# Reworking a nanobody against a MarR family regulator

The target is a MarR family transcriptional regulator from Bradyrhizobium. All structures and effects described here came from computer predictions, with nothing measured in the laboratory.

Target sequence: MSKKSTRLQSAEPTVPVDHQKILGLAVNTLGRNIVWSLSKRTARHGVLPGVYPIIAWLMQLPDSTQAELSRLVGIEQPTMAITLRRMERDGLIQRKPDPDHGRRSHVTLSAKGRKLSQVMRAAAHEVEKLATDGLSAAEVDQFFRLAGIMIQNLNIERYGRK

Starting nanobody: QVQLQESGGGLVQPGGSLRLSCAASGDISRVTTVGWYRQAPGHQRELVAVKVGKYLIFYTESVKGRFTISRDNARKMVYLQMNSLKPEDTAVYYCNAKPNPDDPDDPILRSYWGQGTQVTVSS

Predicted structure:
């Protein structure tokens, strides 16, 4: 019995399957609707949806390597490499190669990338307001708490290796 | 505006524990993201743990649930609890804080670093 996934699961009760509560369907549909709503507000800036999570993480970190971004965003390194090369070509990011390890470079937002991130953040604020309409502040906080737990549980499985 | 000071490093045997502390001066209530990074001799600095807002936490693969990041805004502290330490955890550990991107003066590029604290796990 793994203590990493839940600290209070003391007994092994059988959790009934509720056919009306399909986690993957709900979360994926919500995620696609968020992306659609964001792109509606940012399309005139020429931004493809694939770059949203990368810019979002680069806003939150001092810098990042490609390997770190792949794990944070949750996409495979070859796909991340292609996307980062396109973003660099489009002037959205800068790479600073490590002189001792030329393959590993740190990625940061360029000035153009920072301007775009402000547009994205304003759009994200509007989308969150629309998406959470009808929810109390406590319900929104609980959603983020529960989502954080589920993300961590699946990250432990994905990256915790047996 | 924000200054960070790490403490709690030291020499420990494999399997031991340490708790790193990062004391902040200034107003960290507007800091969205806190994190711990480490740099071992001959290696690039790597992300160890990052906490975005209240609930989104990520750990690098090599710490495998042995480390826990936490934050206490009332005390202006960021912590890294390190359990089951291994020789490969030997490094200088750095605390990092990133302000809310909505700060109009320098919201995205400003990042605050501590001076680092040495952790040595002796085999």
């Amino acid at each position: 019995m793994s203590k990493k996934s839940t600290r209070l699961q003391s007994a092994e009760p059988t959790v009934p399957v509720d056919h009306q509560k399909i986690l993957g369907l709900a979360v994926n549909t919500l995620g696609r609707n968020i992306v659609w709503s964001l792109s509606k507000r940012t399309a005139r800036h020429g931004v493809l949806p694939g770059v949203y999570p990368i810019i979002a993480w680069l806003m939150q970190l001092p810098d990042s390597t490609q390997a770190e971004l792949s794990r944070l965003v949750g996409i495979e390194q070859p796909t991340m490499a292609i996307t980062l090369r396109r973003m660099e070509r489009d002037g959205l990011i800068q790479r600073k190669p490590d002189p001792d390890h030329g393959r590993r470079s740190h990625v940061t937002l360029s000035a153009k990338g920072r301007k775009l991130s402000q547009v994205m953040r304003a759009a994200a604020h509007e989308v969150e307001k629309l998406a959470t309409d009808g929810l109390s502040a406590a319900e929104v906080d609980q959603f983020f708490r529960l989502a954080g737990i589920m993300i961590q549980n699946l990250n432990i499985e994905r990256y915790g290796r047996k | 505006q924000v200054q960070l000071q790490e403490s709690g490093g030291g020499l420990v045997q494999p399997g031991g524990s340490l708790r790193l502390s990062c004391a902040a001066s200034g107003d960290i209530s507007r800091v969205t993201t806190v994190g711990w990074y480490r740099q071992a001799p001959g290696h690039q600095r790597e992300l160890v743990a990052v906490k975005v807002g209240k609930y989104l936490i990520f750990y690098t693969e090599s710490v495998k649930g042995r480390f826990t990041i936490s934050r206490d805004n009332a005390r202006k502290m960021v912590y890294l609890q390190m359990n089951s330490l291994k020789p490969e955890d030997t490094a200088v550990y750095y605390c990092n804080a990133k302000p809310n991107p909505d700060d109009p003066d320098d919201p995205i590029l400003r990042s605050y670093w501590g001076q680092g604290t040495q952790v040595t796990v002796s085999s």

Residues are numbered sequentially along each chain, without an antibody numbering scheme. Substitutions always belong to the nanobody.

The starting design sat across the target's W57–P62 stretch. In CDR1, T33 hydrogen-bonded to target Q60. In CDR2, V50, V52, L56 and F58 covered target W57, L61 and L72, while K54 and Y55 engaged target D141. CDR3 reached target M59, R114 and R121, and the framework met target P62, D63 and E68.

Each design was compared with the template, meaning the best design so far.

## T33Y, K54Y, K98S and I108Y

T33 had bonded to target Q60, K54 to target D141 and K98 to the backbone of target L61, while I108 lay against target M59, R114 and Q118. The design was expected to be a much weaker binder and had no reliable pose. Removing several polar links together may have been too disruptive.

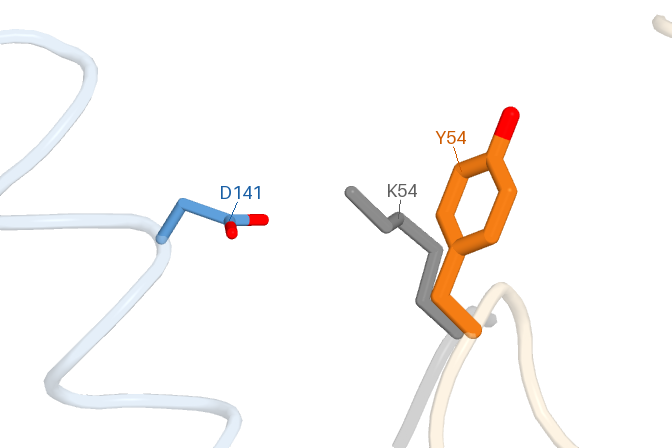
K54Y overlaid on the template's pose near target D141, with the old side chain gray, the new one orange and target residues blue. Here and below, any dashes link polar atoms that lie close in one sampled model; the discussion ignores those that don't recur across predictions.

## K98R, P104D, D105P and L109Y

K98 had rested on target M59–L61 and L109 on target R114, whereas P104 and D105 had no steady partners. A weaker binder was predicted. R98 bonded to the backbone of target Q60 and Y109 to target R114, but framework contacts with target P62 and D63 disappeared, perhaps outweighing those gains.

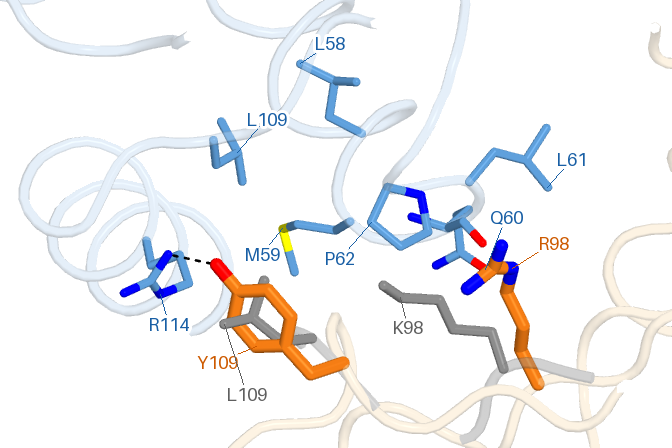
K98R and L109Y beside target L58–P62 and R114.

## Y59K, D102E and I108Y

Y59 had grazed target Q152, D102 had formed a salt bridge with target R121, and I108 had contacted target M59, R114 and Q118. This combination was expected to bind more weakly. K59 only brushed target R71, and neither E102 nor Y108 found a steady partner. Keeping the negative charge at 102 did not preserve the bridge.

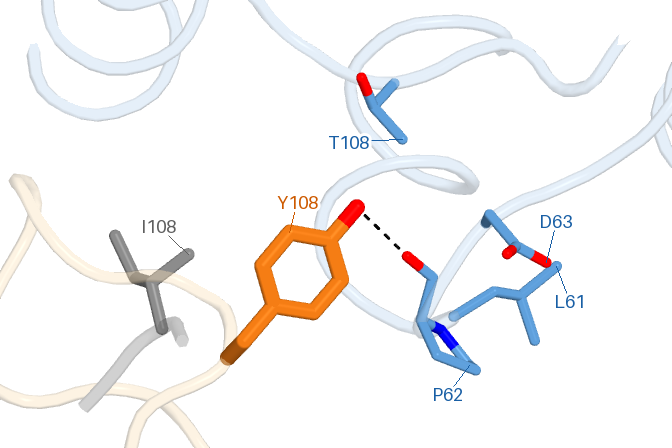
I108Y near target L61, P62 and D63, with the old binder overlaid on the new pose.

## D102W, D105P and L109D

D102 had paired with target R121, D105 had no stable contact, and L109 had leaned on target R114. The result was expected to be a stronger binder and became the template.

W102 spread over target A56, M59, M120, R121 and A124, hydrogen-bonded to target Q60, and reached target H125 through its backbone. D109 formed a salt bridge with target R114, while P105 stayed free. The broad indole ring probably covered nonpolar surface that aspartate could not, and the acid at 109 complemented arginine, though neither change was tested alone.

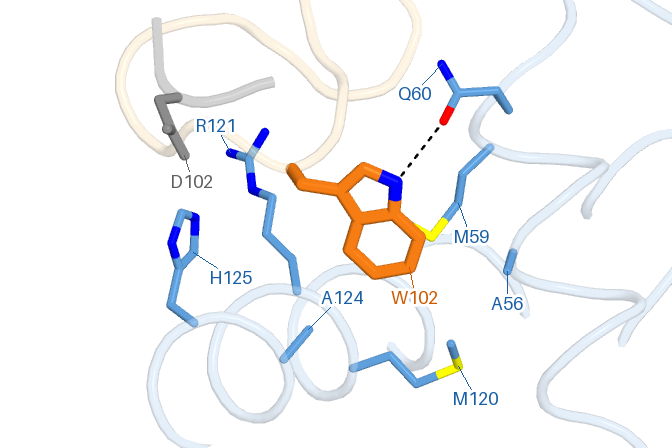
D102W among target A56, M59, Q60, M120, R121, A124 and H125, with the old binder overlaid on the new pose.

## T33V, K98R, P104D and D109Y

In the new template, T33 bonded to target Q60, K98 to the backbone of target M59 and D109 to target R114, while P104 touched target H125. Predicted binding fell sharply. V33 and R98 only skimmed target Q60, D104 lost contact, and Y109 lay against target P62 and R114. Valine lacks threonine's hydroxyl and tyrosine lacks aspartate's charge, so lost polar pairing is a likely cause.

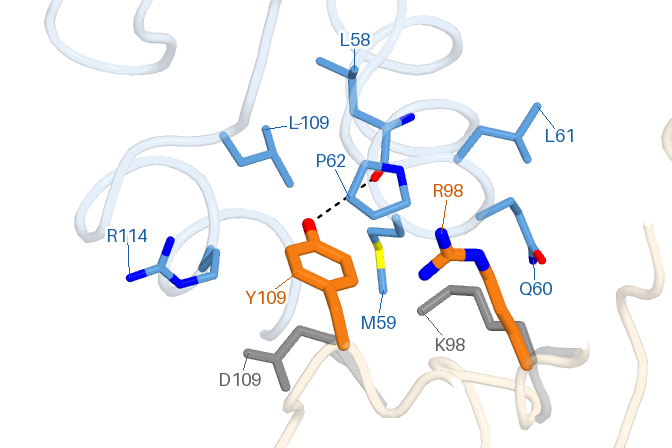
K98R and D109Y beside target L58–P62 and R114.

## T33P, K54L and I57L

T33 and K54 had held target Q60 and D141 respectively, and I57 had only brushed target Q152. The prediction was a far weaker binder with no dependable pose. Neither proline nor leucine has a side chain that can hydrogen-bond, which may explain the loss.

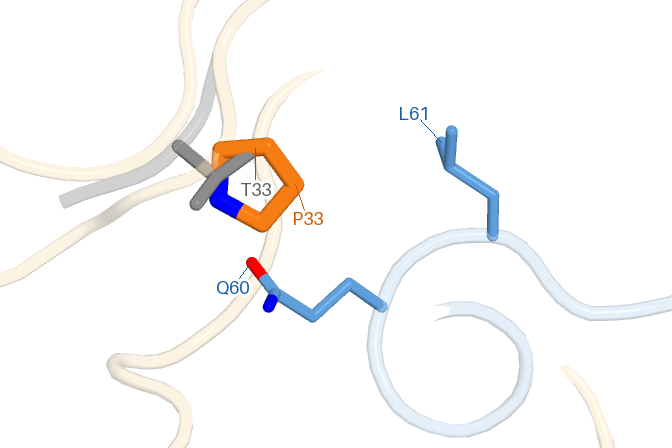
T33P next to target Q60 and L61.

## T33V, W102D, I108V and D109R

T33 had bonded to target Q60, W102 had covered the patch around target M59 and R121, I108 had bordered that patch, and D109 had paired with target R114. A much weaker binder was expected. V33 touched target Q60 without a hydrogen bond, D102 hardly reached target R121, and V108 and R109 had no steady contacts. The smaller side chains probably left surface uncovered, and R109 may have been repelled by target R114.

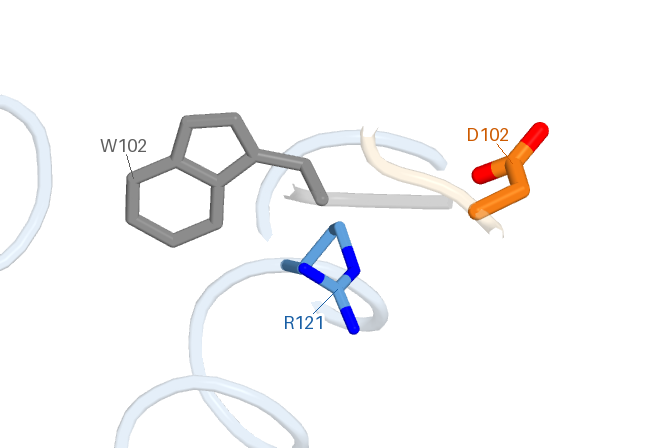
W102D near target R121, with the old binder overlaid on the new pose.

## K98R, P104D and S111A

K98 had engaged target M59 and Q60, P104 had touched target H125, and S111 had grazed target P62. The design came out as a weaker predicted binder. R98 moved onto target P62, while D104 and A111 had no stable partners. Framework contacts with target P62, P97 and H106 were also lost, suggesting a slightly different seating.

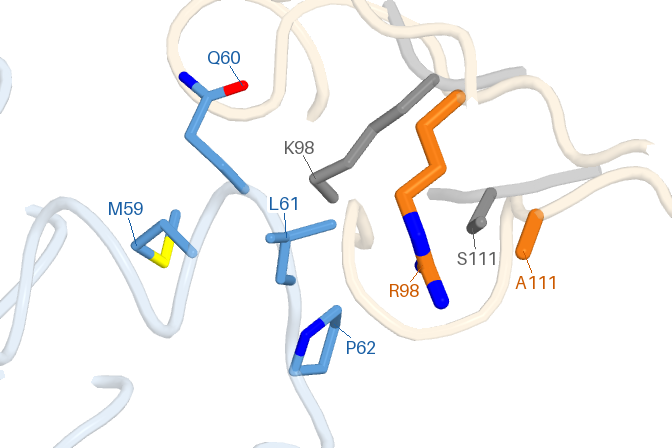
K98R and S111A near target M59–P62.

## V50Y, Y59D, P101E and W102Y

V50 had rested on target L61, Y59 had skimmed target R71, and P101 and W102 had both engaged target M59, Q60 and R121. Binding was expected to be far weaker, and no pose was trustworthy. Crowding at 50 or a charge beside target M59 could have contributed, but the causes cannot be separated.

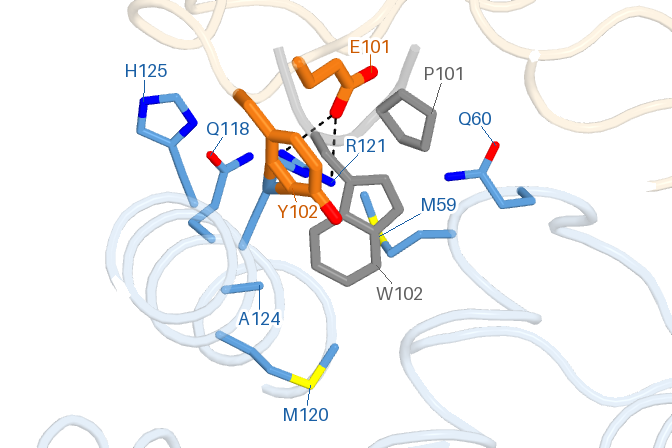
W102Y and P101E near target M59, Q60, M120, R121, A124 and H125.

## K98R, P101A and P107A

K98 and P101 had both contacted target M59 and Q60, P101 had also bonded through its backbone to target R121, and P107 had brushed that arginine. This design was predicted to be a much weaker binder. With no reliable pose, there were no contacts to explain why.

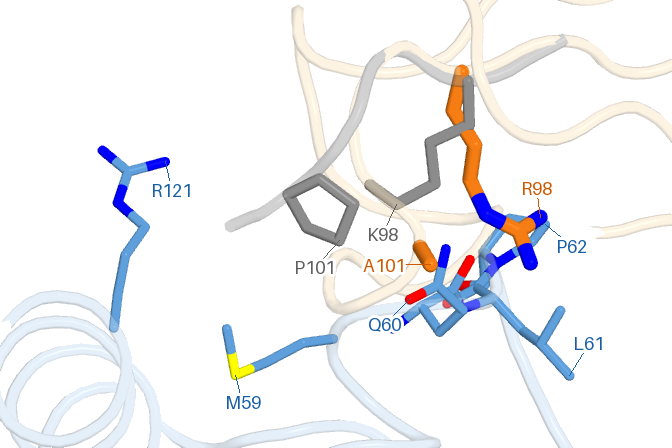
K98R and P101A overlaid on the template's pose near target M59–P62 and R121.

## P101L, W102Y, D106Q and D109W

P101 and D106 had made backbone hydrogen bonds to target R121, W102 had covered the neighboring patch, and D109 had paired with target R114. The expected result was a weaker binder. L101 kept only target M59, Y102 kept only target R121, Q106 came away, and W109 touched target R114 without a salt bridge. In this setting, tyrosine appeared unable to match tryptophan's reach.

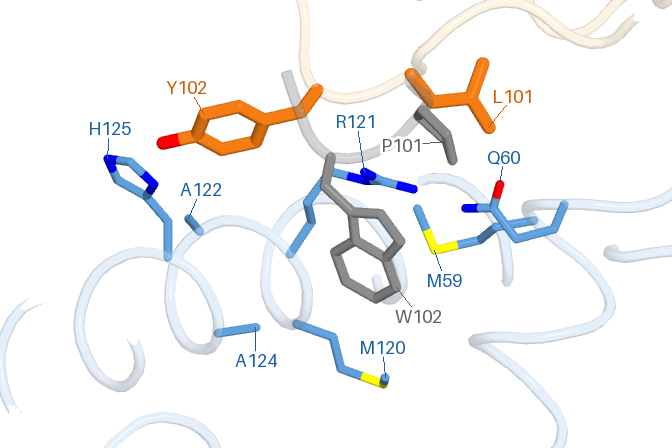
W102Y and P101L near target M59, Q60 and R121–H125.

## T32F, P101A, D103K and P104D

T32 had no steady partner, P101 had engaged target M59, Q60 and R121, D103 had grazed target R121 and H125, and P104 had touched target H125. Together these substitutions gave a stronger predicted binder, which became the template.

K103 formed a salt bridge with target E128, and the backbones of P99 and A101 bonded to target Q60. F32 and D104 made only glancing contacts. The charge reversal and an adjusted loop may both have helped. P101A and P104D had also appeared in weaker designs, so their effects may depend on the surrounding residues.

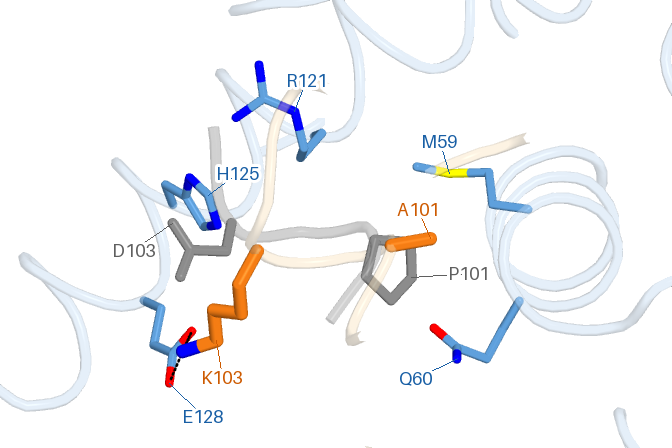
P101A and D103K near target M59, Q60, R121, H125 and E128.

## Y55D, F58Y, N100S and D104E

Y55 had bonded to target D141 and lain against target F144 and R145, and F58 had covered target W57 and L72. N100 and D104 had only brushed target Q60 and R121 respectively. The design was expected to bind much more weakly. D55 retained only target R145, while the other replacements kept their partners. Losing the ring and placing an acid near target D141 was the likeliest cause.

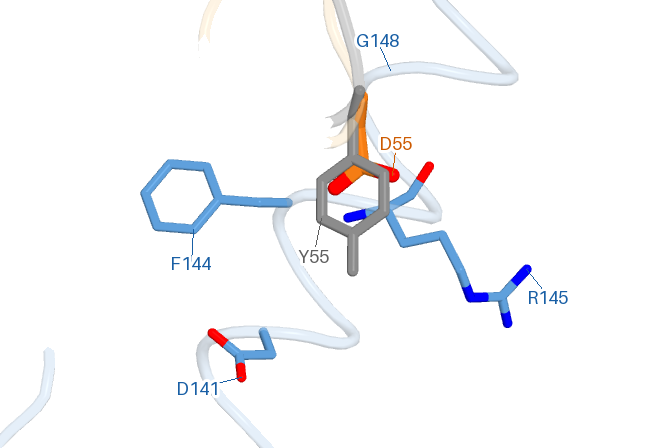
Y55D beside target D141, F144, R145 and G148.

## R30S, K98R, P107A and S111A

Of these residues, only K98 had a steady contact, with target Q60. The design was expected to be a stronger binder and took over as the template.

R98 settled on target P62, and the other new residues stayed free. Elsewhere, F32, V50 and L56 gained contacts with target Q60, L61 and W57 respectively, while some framework contacts vanished. Better seating of CDR1 and CDR2 is plausible. However, every earlier design carrying K98R had fared worse, so arginine itself cannot take the credit.

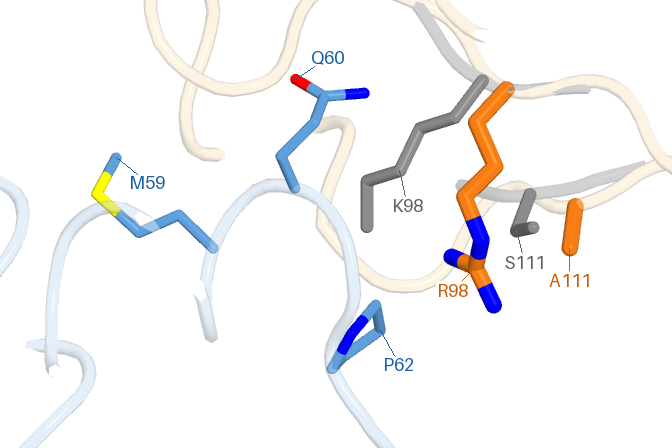
K98R and S111A near target M59, Q60 and P62.

## F32P, V52T, N100S and D109F

F32 had lain against target Q60, V52 had touched target W57, N100 had grazed target Q60, and D109 had paired with target R114. Expected binding dropped steeply. T52 and S100 kept their partners, but P32 hardly reached target Q60 and F109 merely rested on target R114. K54 and Y55 also let go of target D141, so the damage probably extended beyond the substituted sites.

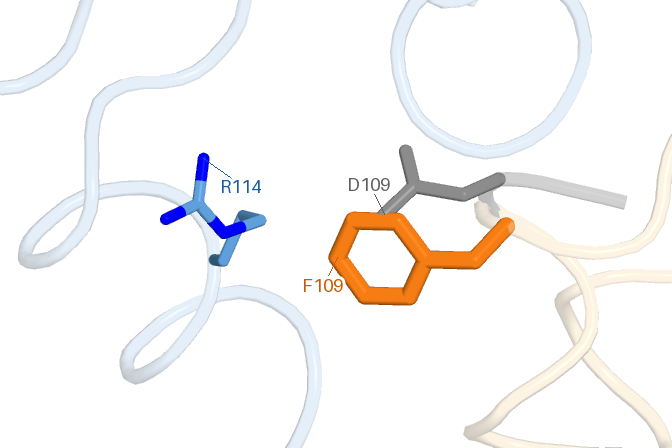
D109F next to target R114.

## V50R, Y59W, R98L and P105A

V50 had touched target L61, Y59 had skimmed target R71 and Q152, R98 had rested on target P62, and P105 now covered target M59, Q118 and R121. A far weaker binder was predicted, in a shifted pose. R50 gained a salt bridge with target E68, L98 met target L61, W59 grazed target R161, and A105 kept only target R121. T33 lost its bond to target Q60. The new bridge apparently could not offset the disturbed fit.

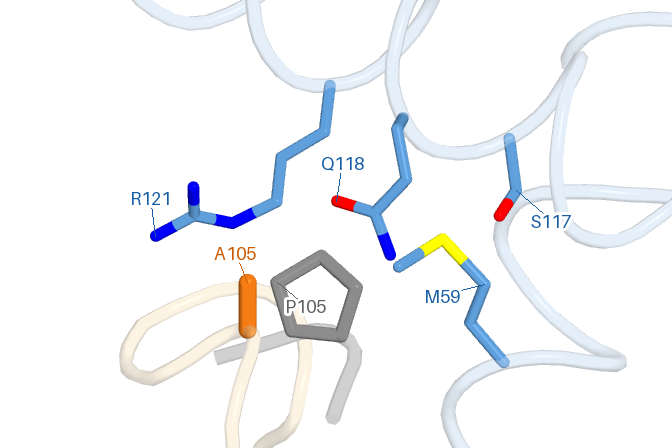
P105A near target M59, S117, Q118 and R121.

## T33S, K54H, Y55Q and R98Y

T33 had bonded to target Q60, K54 and Y55 had both held target D141, and R98 had touched target P62. The design was expected to be a much weaker binder and lacked a credible pose. Histidine is shorter than lysine and mostly uncharged, and glutamine has no ring, so the grip around target D141 may have failed.

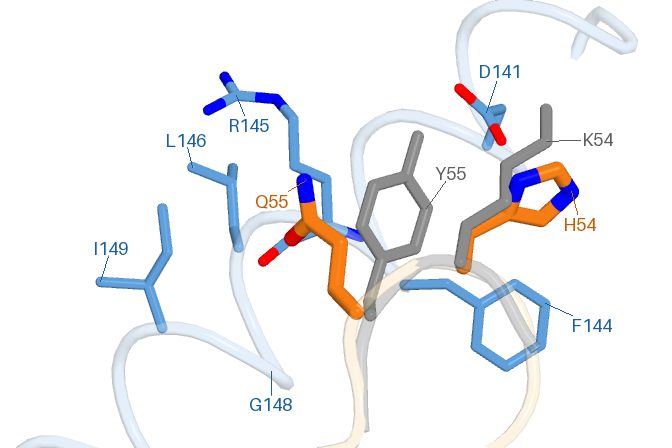
Y55Q and K54H overlaid on the template's pose near target D141, F144 and R145.

## What the predictions favor against this target

The best design carried R30S, T32F, K98R, P101A, D102W, D103K, P104D, D105P, P107A, L109D and S111A. It was expected to be a much stronger binder than the starting nanobody, and its interface was predicted with confidence.

Final nanobody: QVQLQESGGGLVQPGGSLRLSCAASGDISSVFTVGWYRQAPGHQRELVAVKVGKYLIFYTESVKGRFTISRDNARKMVYLQMNSLKPEDTAVYYCNARPNAWKDPDAIDRAYWGQGTQVTVSS

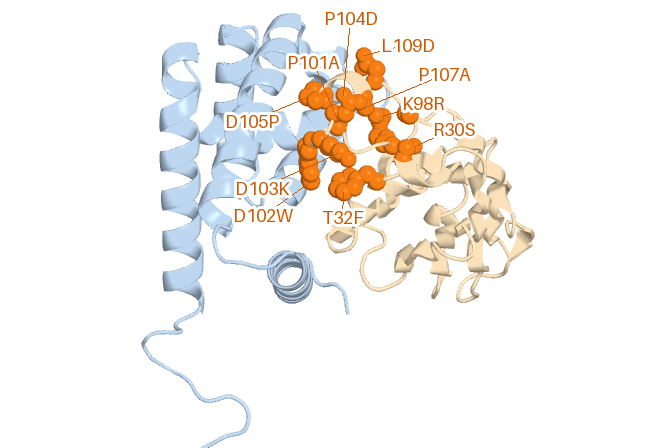
The final complex, with the target pale blue, the binder pale orange and side chains that differ from the start shown as orange spheres.

The predictions favor nonpolar cover over target A56–P62. Tryptophan at 102 supplied broad contact, supported by P105 and I108 on target M59, while V50, V52, L56 and F58 covered target W57, L61 and L72. Target Q60 was best served by threonine at 33 and the backbone of binder residues 99 and 101.

Around that center, the predictions favor complementary charges: lysine at 54, with tyrosine beside it at 55, for target D141, and aspartate at 109 for target R114. The bridge from K103 to target E128 is less certain, since it was not among the final contacts.

Changes to avoid include replacing T33, K54 or Y55, shrinking W102, enlarging V50 and removing the acid at 109. Every design that did so was predicted to bind more weakly, although each carried other substitutions too. Positions 98, 101 and 104 gave mixed results and are best judged together with the rest of CDR3.